Scientist: The target is the ribonuclease P protein component from Synergistales: MRLRRREEFDLLFREGKRARGAYVRMLYIKAPEGTGTRIGVAVGKRQGKSCVRNRGRRLLKEAARRLLPWLKEDYWIVLQLSSAGLTKGARDIYFDMADLWRREGLMRADWPGADFTPWTKGEENE

The starting design is a 69-residue minibinder: SLRRELYKVYDEIYEKFKKGEAAEVTVRGEEFIAYKDEDAKSEKDIEWNVFVIAYVIYMDLADMGLDNQ

Here is the predicted structure of the unmutated complex.
Amino acid sequence: MRLRRREEFDLLFREGKRARGAYVRMLYIKAPEGTGTRIGVAVGKRQGKSCVRNRGRRLLKEAARRLLPWLKEDYWIVLQLSSAGLTKGARDIYFDMADLWRREGLMRADWPGADFTPWTKGEENE
Amino acid sequence: SLRRELYKVYDEIYEKFKKGEAAEVTVRGEEFIAYKDEDAKSEKDIEWNVFVIAYVIYMDLADMGLDNQ
């Protein structure tokens, strides 16, 4: 393991904050200034077969993509679905993640709040 | 320590992902299978993907009470 990777790894062990909503688990740090934002998603073997894991990653990525424009700068965030989240849809995961990020103070002041209206039935513009 | 075990797991998974292979690892007696994110294209993206997986393993172990302190 390269020295830089070890130092980054150690930072998450020392400074990482764990938080969870009903469906989304999160580990995050305020990264060193200027490093940029990194968001990662993963599903471990305890979260089912490959098709279930692939769906779980997509749900997490889509929810994070919707929130990313309002995320405060220089955070590294790791996201995983809890077992309860494996049976939920995109709307449920999005609102759970949005509430989680709001509660942890990750959202910028100009965030208009959680909004999933573009995905609701009857939405005309994709 | 768990941190040292996760260093070894990181290196193991990284080498497998560079070869385009899944990685099977054991940590604290628990078996995990790590799959490369299809979106991780560069070496830097692969490093980040493996880093994320190591943390997911950590979170899973913590939920099982296997993170010891």

Where do they meet?

Colleague: The binder's first helix lies against target M1, F9 and F13. Its second helix covers a hydrophobic patch including target F9, L12 and L27, while acidic binder residues meet arginine and lysine nearby. All structures and outcomes here are computed predictions, with no experimental measurements.

Scientist: What does L to V at position 6, in the first helix, do?

Colleague: It comes out behind in the prediction. Leucine rests against target F9 and F13, whereas valine makes no lasting contact, probably because it is too short.

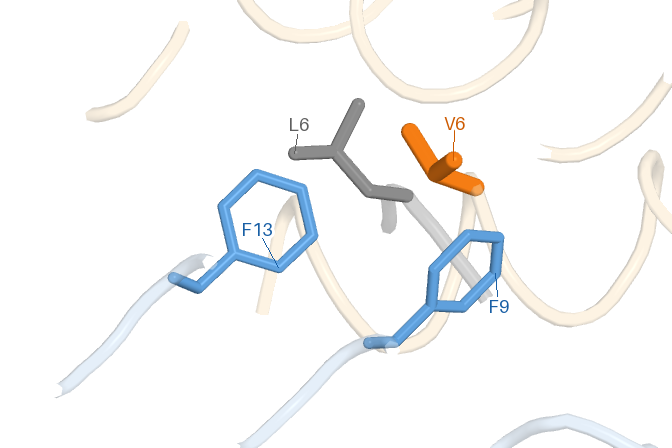
L to V at position 6 beside target F9 and F13, with the old side chain gray, the new orange and target residues blue. Dashes in these pictures mark polar contacts in a single prediction; only those that persist from model to model count as bonds in the text.

Scientist: What about K to D at position 44, W to F at 48 and F to L at 51, all in the second helix?

Colleague: The modelled interface deteriorates. Aspartate gains salt bridges to target R2, R4 and R5, but position 48 loses its hydrogen bond to the target's I39 backbone, and position 51 loses target E8 and L12. This round cannot separate their effects.

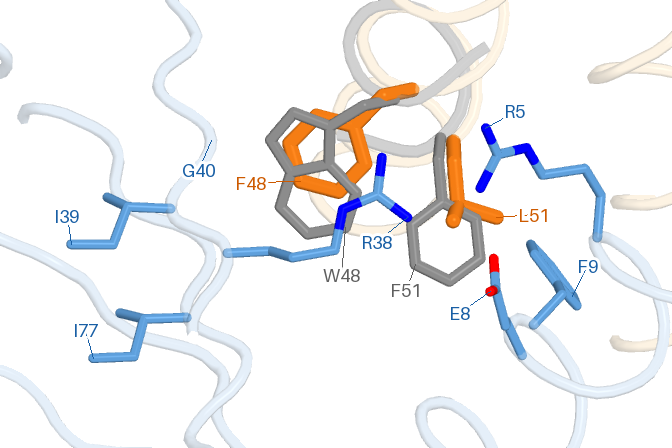
W to F at position 48 and F to L at 51, near target E8, F9 and I39.

Scientist: And Y to L at position 7, Y to F at 14 and W to F at 48?

Colleague: That falls behind the baseline in the prediction. In the first helix, position 7 keeps target F9 but loses M1, R6 and a hydrogen bond to D10, while position 14 gains target R5. The bond to target I39 disappears again, since phenylalanine lacks tryptophan's ring NH.

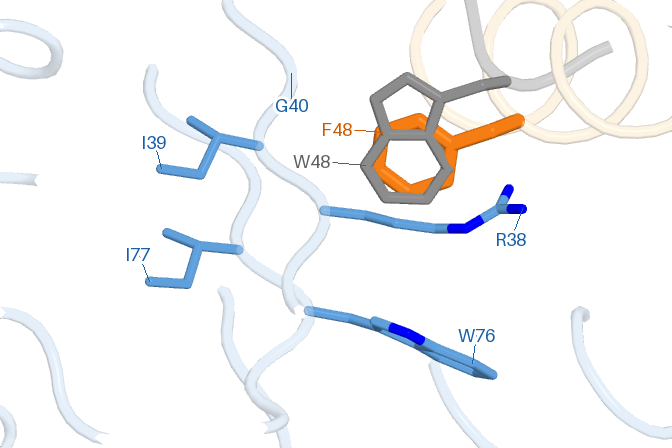
W to F at position 48 against target R38, I39 and G40.

Scientist: How do F to V at position 51 and D to T at 60 fare?

Colleague: The predicted interface worsens. Valine retains only target F9. Farther along the second helix, neutral threonine gives up aspartate's salt bridge to target R25 and hydrogen bond to Q80. Either loss could matter.

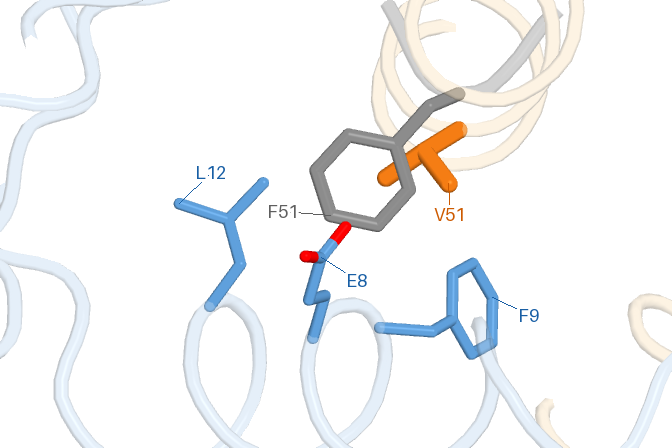
F to V at position 51 beside target E8, F9 and L12.

Scientist: What about Y to F at position 14 alone?

Colleague: The prediction is essentially level, so the baseline stays. Neither ring holds a steady target contact here, suggesting the hydroxyl matters little.

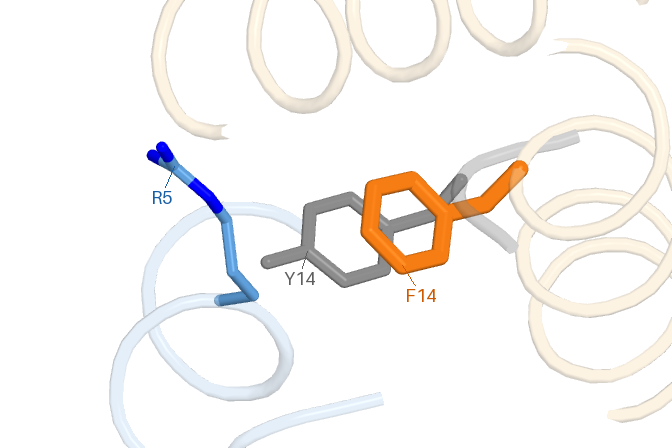
Y to F at position 14, with target R5.

Scientist: And M to Q at position 64, in the second helix?

Colleague: The modelled interface deteriorates. Glutamine hydrogen-bonds to target R46, which methionine only grazes, but contacts elsewhere with target F13, V41 and R53 drop away. Those losses may outweigh the new bond.

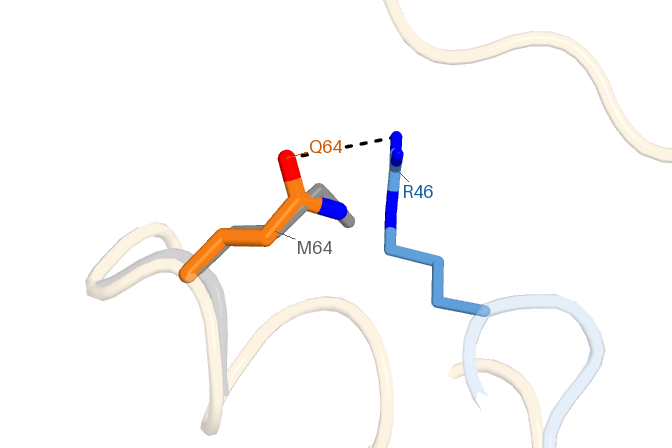
M to Q at position 64 near target R46, with the old binder overlaid on the new pose.

Scientist: What follows from K to E at position 44, W to F at 48 and D to E at 63?

Colleague: They come out behind in the prediction. Binder E44 gains a salt bridge to target R38, but position 48 loses target G40 and the I39 hydrogen bond. Position 63, late in the second helix, keeps its bridge to target R25 and loses R20.

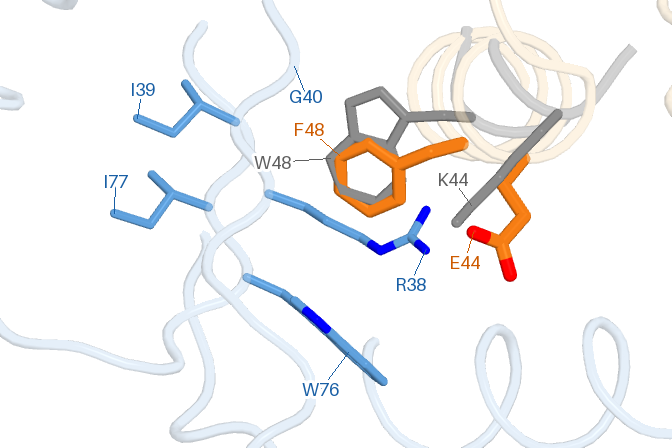
W to F at position 48 and K to E at 44, near target R38, I39 and G40.

Scientist: And just W to F at position 48 with D to E at 63?

Colleague: This pair also trails in the prediction. The ring trades target I39 and G40 for W76, and glutamate merely brushes target R18 and R25, without aspartate's salt bridges.

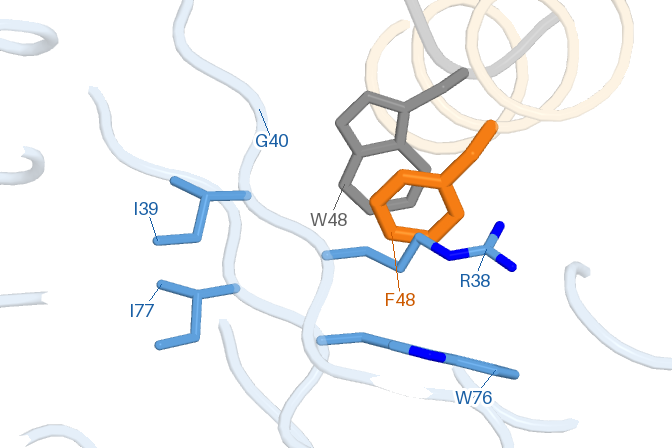
W to F at position 48 beside target R38, I39, G40 and W76.

Scientist: What does W to R at position 48 do?

Colleague: It lands far behind in the prediction. Tryptophan lies across target R38, I39 and G40, but the arginine variant cannot be placed reliably. A positive charge beside target R38 is plausibly unwelcome, though there are no dependable contacts to confirm that.

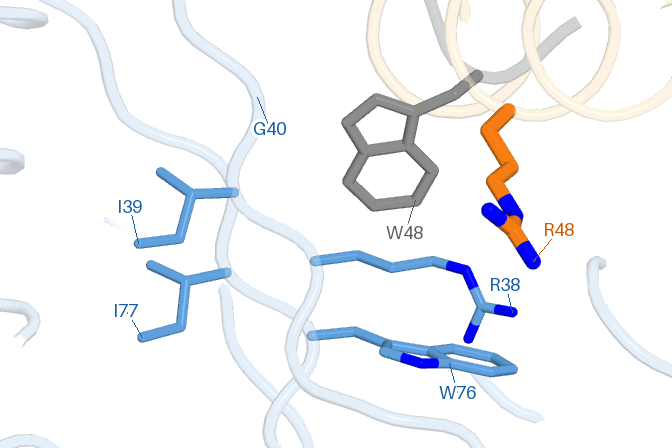
W to R at position 48, with target R38, I39 and G40.

Scientist: How about R to Y at position 3, Y to S at 14 and Y to R at 55?

Colleague: The modelled interface gets worse. Position 3 loses its salt bridge to target D10, and position 14 remains unengaged. In the second helix, position 55 loses target F9, L12 and V78 and its hydrogen bonds to the target backbone. Charge probably suits that hydrophobic patch poorly.

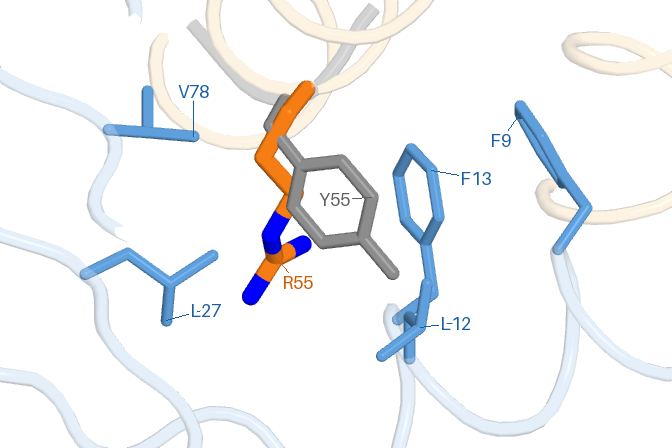
Y to R at position 55 among target F9, L12, F13, L27 and V78.

Scientist: And Y to M at position 55?

Colleague: It comes out ahead in the prediction and becomes the baseline. Methionine gives up tyrosine's hydrogen bonds but still touches target F9, L12, L27 and V78, while binder M59 gains target M26. A flexible, nonpolar chain may fit here better than a bulky ring or a charge.

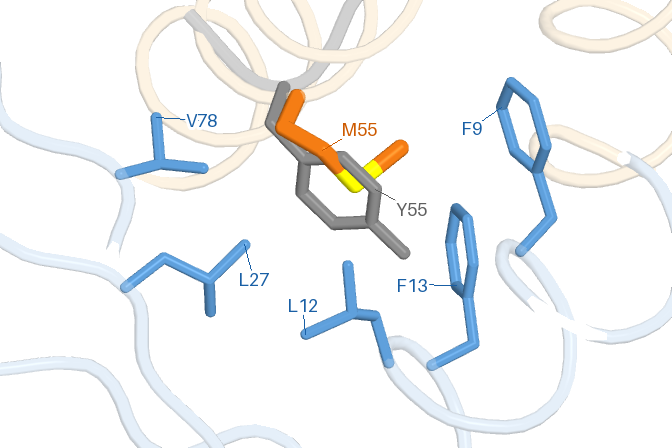
Y to M at position 55 among target F9, L12, F13, L27 and V78.

Scientist: From there, what about E to P at position 38, K to D at 44 and W to F at 48?

Colleague: The modelled interface improves, and all three mutations carry forward. Two previously unengaged positions join in: the loop proline meets target N54, and aspartate pairs with target R2. Phenylalanine preserves tryptophan's packing on target R38, I39 and G40. No single mutation can take the credit.

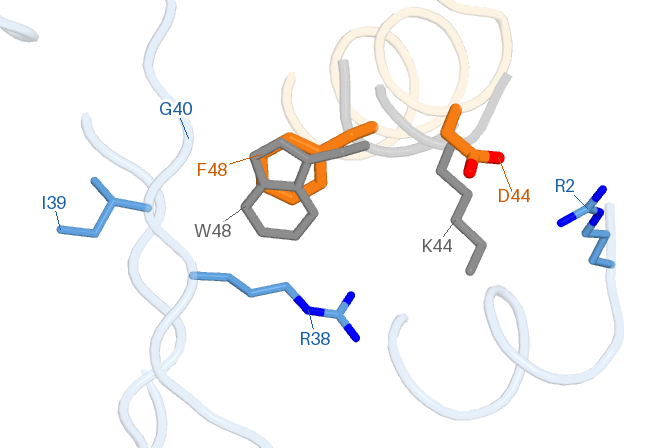
W to F at position 48 and K to D at 44, near target R2, R38, I39 and G40.

Scientist: What happens with E to Q at position 47, A to L at 62 and D to Y at 63?

Colleague: The predicted interface deteriorates sharply. Along the second helix, position 47 loses salt bridges to target R2 and R5, and position 63 loses those to target R18, R20 and R25. Position 62 touches target R18 either way. Removing acids from both arginine clusters is the likely cost.

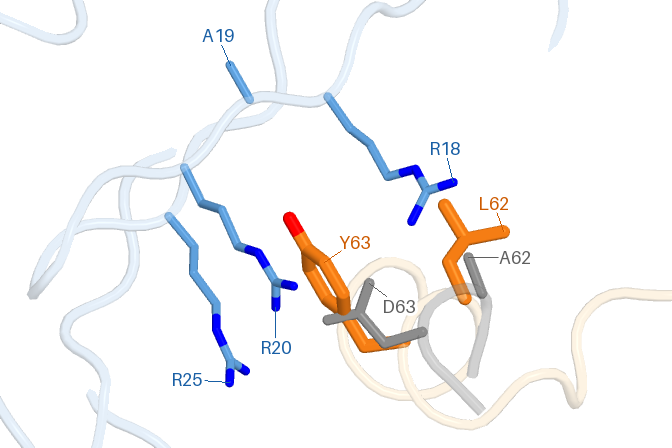
D to Y at position 63 and A to L at 62, beside target R18, R20 and R25.

Scientist: And F to L at position 51 with D to E at 63?

Colleague: The pair moves ahead in the prediction and joins the baseline. Leucine keeps only target F9, and glutamate bridges target R20 and R25 but loses R18. Meanwhile, binder D44 and E47 gain contacts with target R5. The contacts don't clearly explain the gain, and both mutations appear in earlier losing combinations, so context seems to matter.

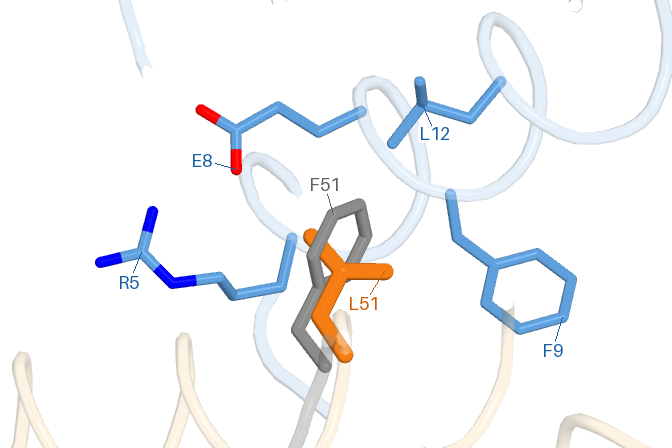
F to L at position 51 beside target R5, E8, F9 and L12.

Scientist: What does Y to L at position 7 do alone?

Colleague: It roughly ties in the prediction, so tyrosine stays. Leucine keeps the packing against target M1, R6 and F9, suggesting the lost hydrogen bond to target D10 is dispensable.

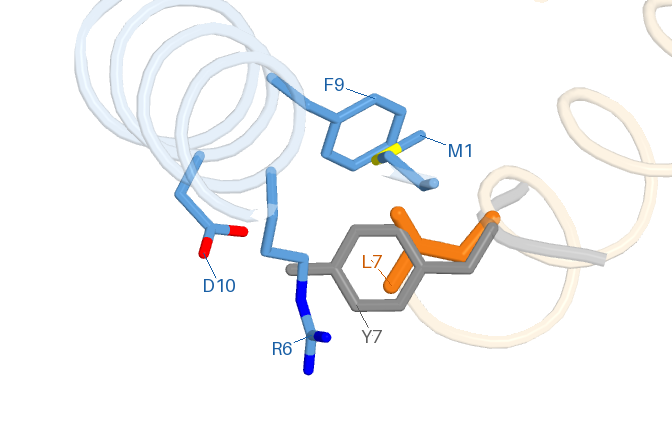
Y to L at position 7 near target M1, R6, F9 and D10.

Scientist: How about D to K at position 44, F to Y at 48 and L to F at 51?

Colleague: That comes out far behind in the prediction. Lysine forfeits the salt bridges to target R2 and R5. Tyrosine hydrogen-bonds to the target backbone at I39 and G40 but leaves R38, and phenylalanine adds target R5, E8 and L12. The charge reversal may outweigh these additions, though it is not isolated.

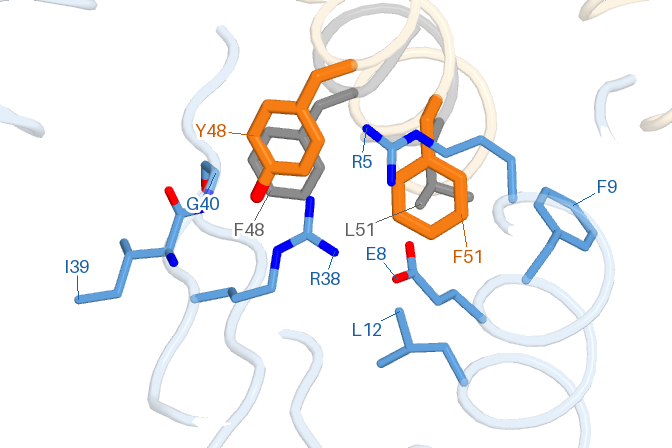
F to Y at position 48 and L to F at 51, near target F9, L12, I39 and G40.

Scientist: And D to E at position 11, V to L at 56 and E to D at 63?

Colleague: The modelled interface deteriorates. Position 11 keeps its hydrogen bond to target M1 and adds packing there, position 56 reaches target A42 as well as Q80, and position 63 regains target R18. These added contacts leave the decline unexplained.

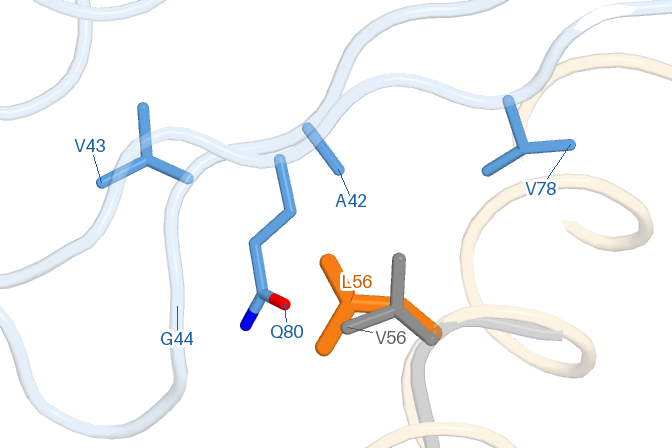
V to L at position 56 beside target A42, V78 and Q80.

Scientist: Which design is best overall?

Colleague: The one carrying P38, D44, F48, L51, M55 and E63, which is predicted to be far ahead of the start, with a confidently modelled interface: SLRRELYKVYDEIYEKFKKGEAAEVTVRGEEFIAYKDPDAKSEDDIEFNVLVIAMVIYMDLAEMGLDNQ

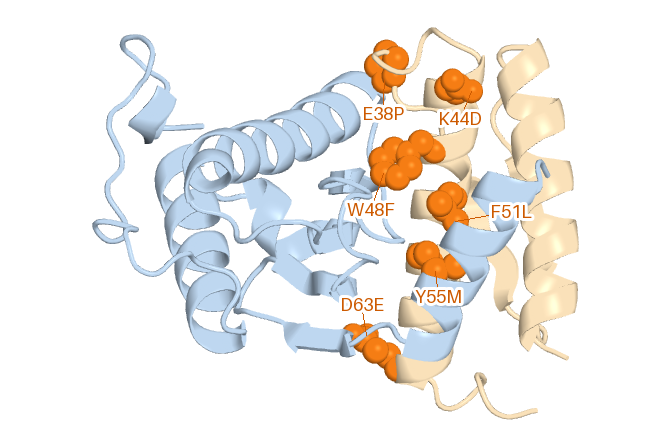
The final complex, with the target pale blue, the binder pale orange and side chains that differ from the start as orange spheres.

Scientist: So what does this target want from a binder?

Colleague: The predictions favor a hydrophobic center flanked by acids. Binder L6, L51 and M55 cover the patch around target F9, with single mutations supporting leucine at 6 and methionine at 55. Binder F48 lies over target R38 to G40, although it wins only in combination, as do P38, D44, L51 and E63. Acids at binder positions 44 and 47 face target R2 and R5, and another at 63 faces target R20 and R25. Position 7 accepts tyrosine or leucine.

The predictions argue against shortening binder L6 or placing arginine at 48 and, less directly, against arginine at 55 or removing those acids. Extra contacts or hydrogen bonds alone do not ensure better predicted binding.